A binder for this site on the SP15-like salivary protein of Phlebotomus had a mixed surface to match. Its helices put aliphatic and aromatic side chains beside acidic and basic ones, so covering the oily parts risked burying a charge without a partner. All structures and binding outcomes described here came from computation, with nothing measured.

Target: MNYFIAILISAVFLARSCQGDHPESKCIRKLKNKEPECIVHCKYNLYKFTDDRFNINDEHMRKLSDILIKYRAVDAGKKTQVDEHLRKCKDKVMKKSKIPDCDRIMSYYMCVIDHKLIDFDKYDKAMKAYDYSIYVSPI

Starting nanobody: QVQLVESGGGLVRTGGSLRLSCAASGSFLRYSVVKWYRQAPGLQREWIATIIPTGRTIYASSVEGRFTGSRENEETVYLYLNNLEPEDTAVYYCEVSRPFSSVSYWGQGTQVTVSS

Backbone model:
């Protein structure tokens, strides 16, 4: 029945419009014209790699490590080395950073990607794939 | 709109050196990932180096040991080409991507010609 199909198509379109954004899109829209340096923290917070108080705890580091392996940014056989690298980055950043702000999280990101274990092209693909798997409120 | 300018190409003899630059105004490059590519006539564009925001550089095997990437300020990223060979003759391009955007930016390219 064409009328029933038209109703179903409209409902699917409306449901997709109400599903929300992906973290990167939301963070860019919110911050690019105000605080573009905060976009990395905004994404990392929504990914659960950090919290909204700029903390990086064991659960946050475990989450990032798991995502890097799940989306093949790092080989699963390197998990222990990745975990140690993330902990070293967290310790370095928390020691140097006296103010909990977006610069702390940017420094963490820069430390994370600055290691031979991390192929940046694979890292970037992994983060995009993970980002597309997450839906957040558009507001 | 950001303008991305490659420069530093030219004609050199085999064994010579050049310094290529990838420049943008302000602090556009500060948190960027900069990739260098080259394209010789009739060939596909070849990736040769990736310079991450800290300055650490990953090289293609064809150029490792001869080329060096560097971040010396917030406006310019360099690629030092040493021990050049005729096979290095190409147009060299930089591609810039930022953690703040899903869009990459490309320069117009700079010609490198290595004579025998």

Numbering runs sequentially along each chain. In the starting model, the binder's Tyr31 lay against the target's Met106 and Met110, its CDR2 covered Ile113, Asp114 and Phe120, and its CDR3 reached Pro36, Ile39 and Val40. Each step edited the incumbent, the best design up to that point.

In step 1, the Y31R/I58K variant was predicted to bind more tightly than the starting design. In CDR1, Arg31 kept the tyrosine's packing on the target's Met106 and Met110 and added a salt bridge to Asp103. In CDR2, Lys58 paired with the target's Asp119, where isoleucine had found no lasting partner. Either new charge pair could have helped, and both edits were carried forward.

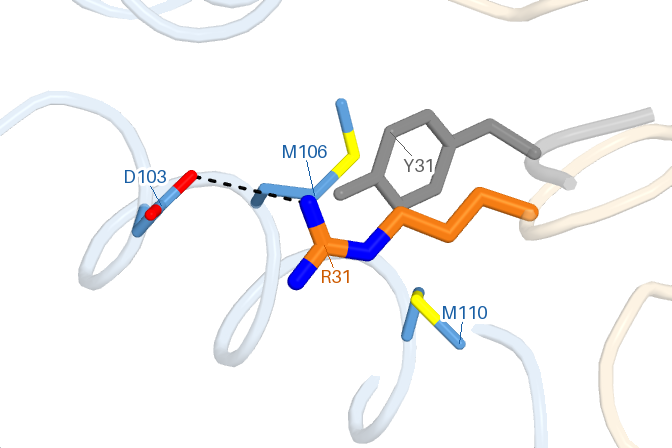
Y31R beside the target's Asp103, Met106 and Met110, with the old side chain gray, the new one orange and target residues blue. Throughout, dashed lines are the polar contacts of just the one model drawn; the text follows the consensus of the predictions, so the two can differ.

In step 2, F28Y/V33T/R98L appeared highly beneficial to predicted binding. Tyr28 in CDR1 packed and hydrogen-bonded against the target's Glu37, and Leu98 in CDR3 met Pro36; neither predecessor had held a contact. Thr33 only grazed the target's Phe120, on which valine had rested. The binder shifted, losing its Lys35 salt bridge to Asp121 but setting its Pro53 against Met110 and Phe120. Better nonpolar packing may have outweighed that loss, and this variant became the incumbent.

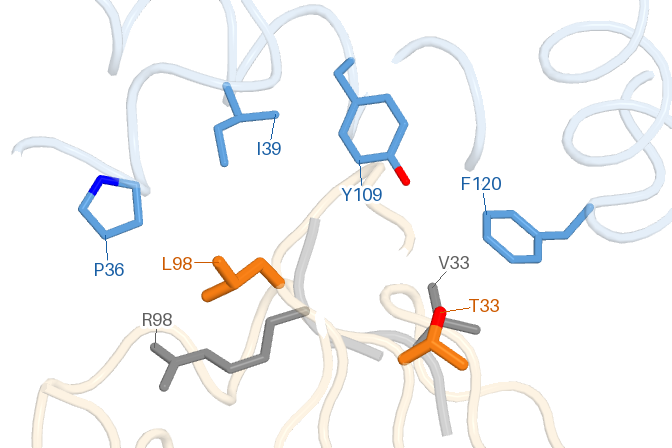
V33T and R98L with the target's Pro36, Ile39, Tyr109 and Phe120.

In step 3, I52F/S102V probably left the binder far weaker, by prediction, and was dropped. Ile52 in CDR2 had rested on the target's Phe120, while Ser102 in CDR3 had hydrogen-bonded to Glu24 through both backbone and side chain. Valine lacks that hydroxyl and phenylalanine needs more room, but the variant could not be placed reliably enough to test either explanation.

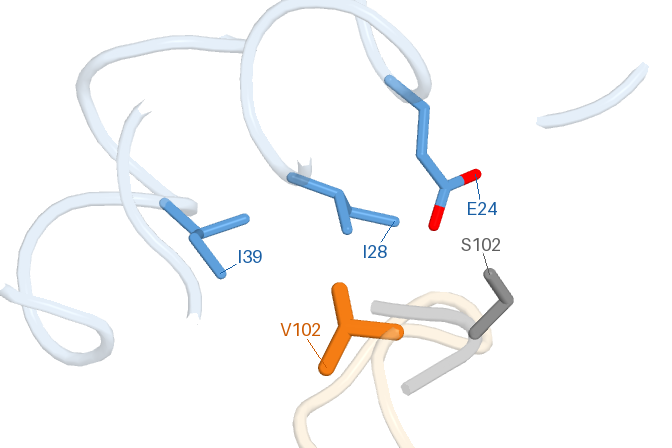
S102V laid onto the earlier design's pose, with the target's Glu24, Ile28 and Ile39.

In step 4, the Y28I/R31T/K58D/V103Q variant was expected to bind more tightly than the incumbent. The binder's Ile28 traded a hydrogen bond to the target's Glu37 for packing on both Pro36 and Glu37. Thr31 kept the two methionines and added Tyr109, while neighbouring Arg30 took over the salt bridge to Asp103 and hydrogen-bonded to Ser107. Asp58 lost the lysine's salt bridge, by then with Asp121, and Gln103, like valine, touched the target's Ile28 and Lys32. The rearranged CDR1 plausibly supplied the gain, and all four edits were kept.

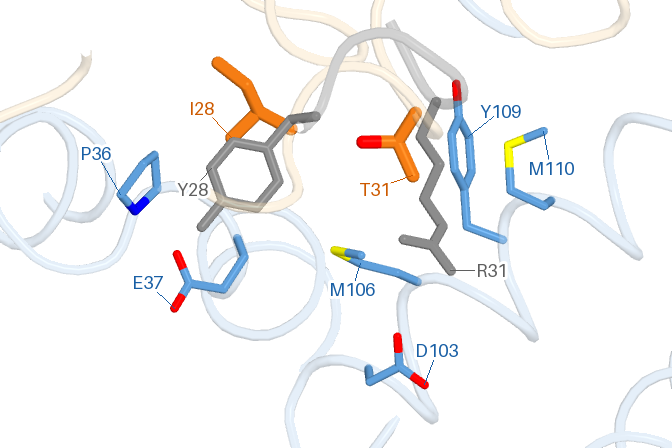
R31T and Y28I with the target's Pro36, Glu37, Asp103, Met106, Tyr109 and Met110.

In step 5, R30D/F100I/Y105E appeared severely detrimental to modelled binding and was discarded. Asp30 replaced the partner of the target's Asp103 with a like charge and merely brushed Met110. In CDR3, Phe100 had by now settled among the target's Lys43, Tyr44, Tyr47, Tyr109, Tyr123 and Met127; in the shifted pose, Ile100 reached only Ile39. Glu105 lost the tyrosine's hydrogen bond to the target's Lys32 backbone. Any of these losses could have mattered.

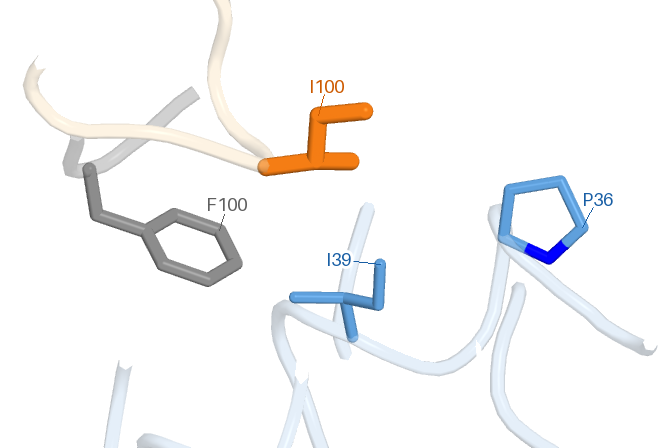
F100I with the target's Pro36 and Ile39, the old binder laid onto the new pose.

In step 6, S27L/I28V/F100S probably left the binder with much lower computed affinity and was not kept. Serine 27 had skimmed the target's Met106, and Leu27 held nothing. Val28 no longer reached Pro36 or Glu37. Ser100 made backbone hydrogen bonds to Lys43 and Tyr109 but packed only on Tyr109, presumably being too small to fill the aromatic pocket. The binder moved, and its Arg30 left Asp103.

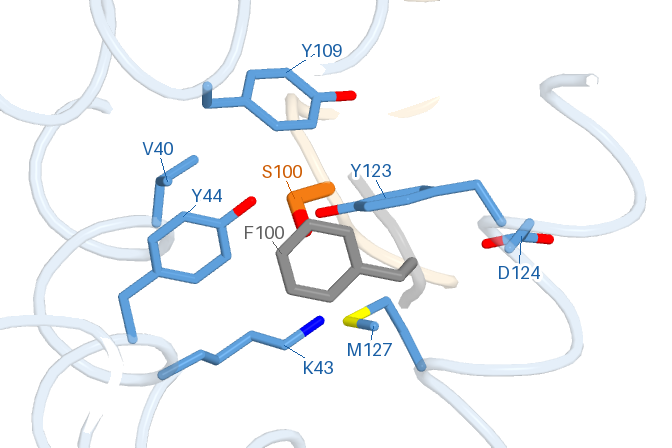
F100S with the target's Val40, Lys43, Tyr44, Tyr109, Tyr123, Asp124 and Met127.

In step 7, the I28V/P99L/S101W/Y105E variant was predicted to bind far less tightly than the incumbent, which stayed. Pro99 had packed on the target's Val40 and Tyr109 and hydrogen-bonded to Lys43 through its backbone; leucine made only glancing contacts. Trp101 lost the serine's hydrogen bond to Glu24, and Val28 and Glu105 again went unpartnered. Bulkier residues and the loss of proline's rigidity may have unseated CDR3.

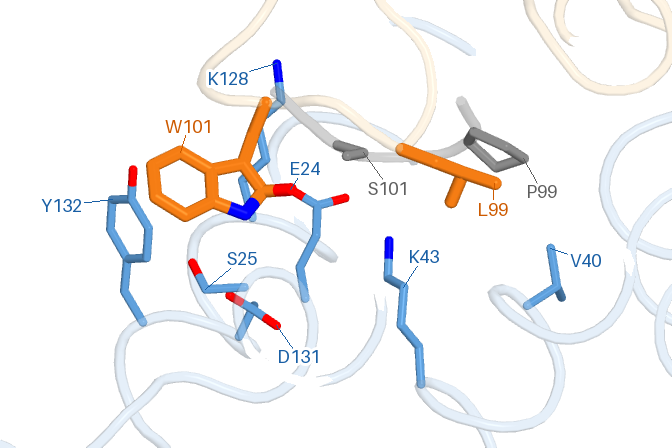
P99L and S101W with target residues including Glu24, Val40, Lys43 and Lys128.

In step 8, P99V/F100P appeared strongly detrimental to predicted binding and was set aside. Val99 packed on the target's Ile39, Val40 and Lys43 without the earlier backbone hydrogen bond. Pro100 touched Tyr109 and Phe120 but gave up most of the pocket. Having no backbone NH, proline also could not donate a hydrogen bond, which may explain the lost link to Asp124.

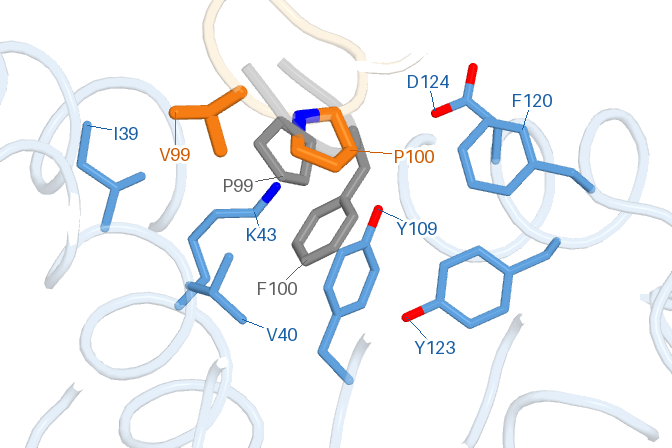
F100P and P99V with the target's Ile39, Val40, Lys43, Tyr109, Phe120, Tyr123 and Asp124.

In step 9, I28L/R30Y/P53E/Y105P probably left the binder far weaker in the model and was rejected. No dependable pose emerged, so the causes were uncertain. Leu28 reshaped the side chain that had met the target's Pro36, Tyr30 removed the charge facing Asp103, and Pro105 could not mimic the tyrosine at Lys32. Glu53 put an acid where proline had lain on nonpolar Met110, Ile113 and Phe120.

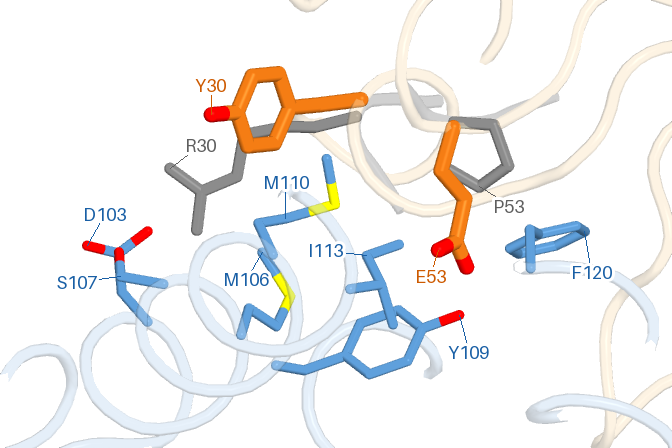
R30Y and P53E laid onto the earlier design's pose, with target residues including Asp103, Met110, Ile113 and Phe120.

In step 10, the T31I/R56I/Y105K variant was expected to bind much less tightly than the incumbent and went no further. Its placement was also unreliable. Ile56 in CDR2 could not reproduce the arginine's salt bridge to the target's Asp121, and Lys105 brought a like charge near Lys32. Ile31 replaced the threonine on Met106, Tyr109 and Met110, where larger residues had fitted before, so bulk alone was an unconvincing explanation.

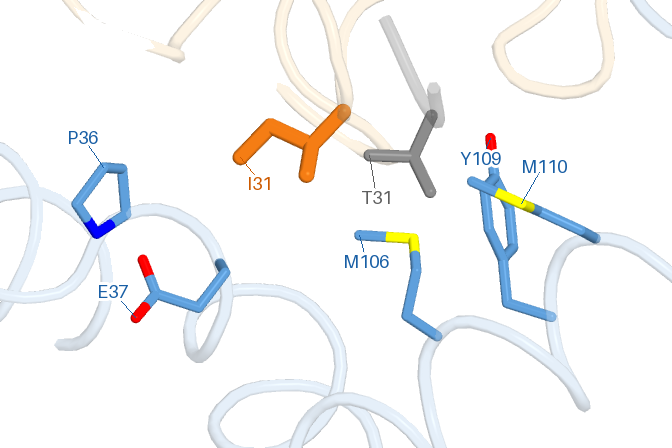
T31I with the target's Pro36, Glu37, Met106, Tyr109 and Met110.

In step 11, I28F/L98R/Q103L appeared very detrimental to computed binding and was dropped. None of the new side chains held a contact in the shifted pose. The binder's Ile28 had met the target's Pro36 and Glu37, its Gln103 had met Ile28 and Lys32, and its Leu98 had brushed Ile28 and Ile39. Phe28 and Arg98 had been equally idle in the starting design, suggesting that neither suited this edge of the site.

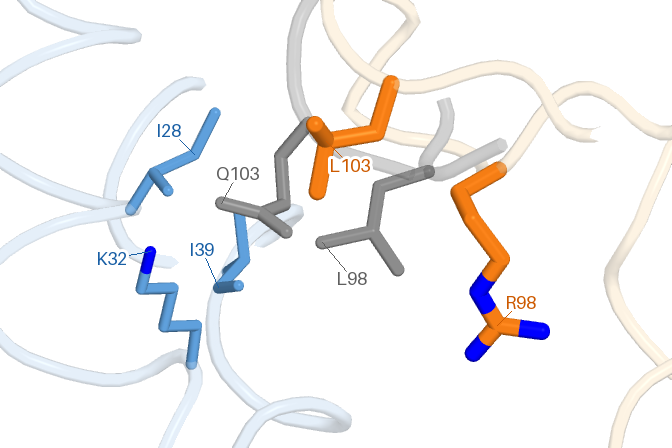
Q103L and L98R with the target's Ile28, Lys32 and Ile39.

In step 12, F100L/Y105V probably left the binder less tightly bound, by prediction, and the incumbent stood. Leu100 retained much of the target's pocket but lost Tyr47 and the backbone bond to Asp124. Val105 lost Lys32, and the pose shifted. The setback was milder than in variants carrying isoleucine, serine or proline at 100, perhaps because leucine better approximated the ring, though the accompanying edits differed.

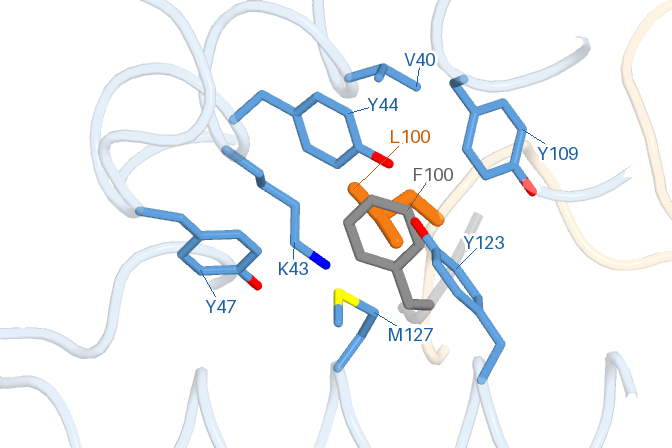
F100L with the target's Val40, Lys43, Tyr44, Tyr47, Tyr109, Tyr123 and Met127.

In step 13, the P53L/S101K/Y105R variant was predicted to bind far less tightly than the incumbent and was discarded. No trustworthy pose showed why. Leu53 was nonpolar but reshaped the CDR2 residue lying on the target's Met110, Ile113 and Phe120. Lys101 replaced the small hydroxyl bonded to Glu24, and Arg105 put a positive charge near Lys32.

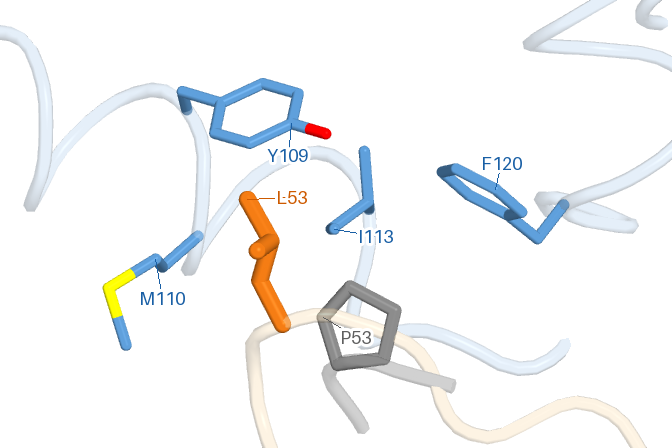
P53L with the target's Tyr109, Met110, Ile113 and Phe120.

In step 14, S27V/I28V/S101F appeared sharply detrimental to modelled binding and was not kept. Both valines lacked lasting contacts, leaving behind the target's Met106, Pro36 and Glu37. Phe101 exchanged the hydrogen bond to Glu24 for packing on the target's Ile28. The binder shifted and its Arg30 lost Asp103 and Ser107, so the damage apparently spread beyond the edited positions.

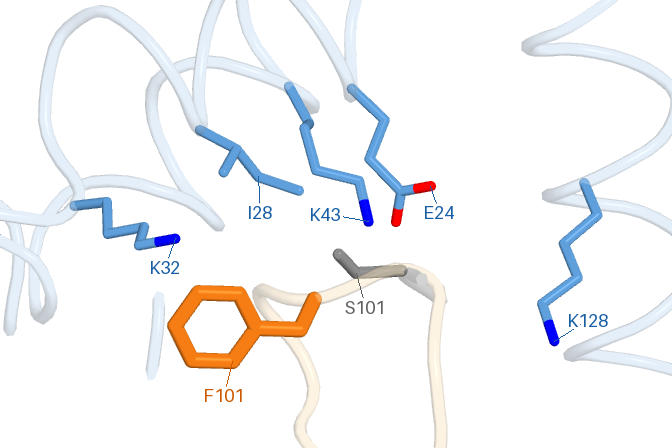
S101F with the target's Glu24, Ile28, Lys32, Lys43 and Lys128.

In step 15, I52M/S102T/Y105H probably left the binder with lower predicted affinity, and the incumbent remained. Met52 still touched the target's Phe120, Thr102 preserved the bonding to Glu24, and His105 kept the Lys32 backbone bond while adding packing there. The binder's Pro99 lost Tyr109 and its Phe100 lost Asp124, but other contacts formed, so the cause of the decline was unclear.

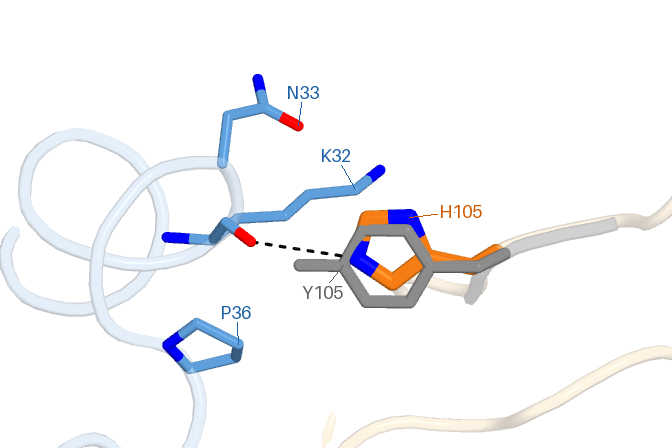
Y105H with the target's Lys32, Asn33 and Pro36.

The best design overall came from step 4 and differed from the start by F28I/Y31T/V33T/I58D/R98L/V103Q. It was predicted to bind far better than the starting nanobody, with a confidently modelled interface.

Final design: QVQLVESGGGLVRTGGSLRLSCAASGSILRTSTVKWYRQAPGLQREWIATIIPTGRTDYASSVEGRFTGSRENEETVYLYLNNLEPEDTAVYYCEVSLPFSSQSYWGQGTQVTVSS

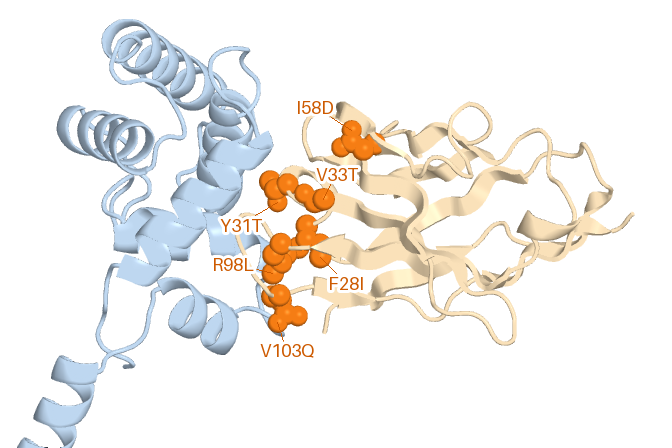
The final complex, with the target pale blue, the binder pale orange and side chains that differ from the start as orange spheres.

No edit was tested singly, so the preferences at each position were inferences. In CDR3, the predictions favored Phe100 in the target's tyrosine-rich pocket, Pro99 beside it, small hydroxyl side chains at 101 and 102 facing Glu24, and Tyr105 at the Lys32 backbone. In CDR1, they favored Ile28 on the target's Pro36 and Glu37, a positive charge at 30 for Asp103, and Thr31 on Met106, Tyr109 and Met110. In CDR2, they favored Ile52 and Pro53 on the nonpolar patch around the target's Phe120, with Arg56 pairing with Asp121. They disfavored designs that shrank the binder's residue 100, enlarged 101, shortened 28 to valine, placed an acid at 30 or 53, or replaced Tyr105.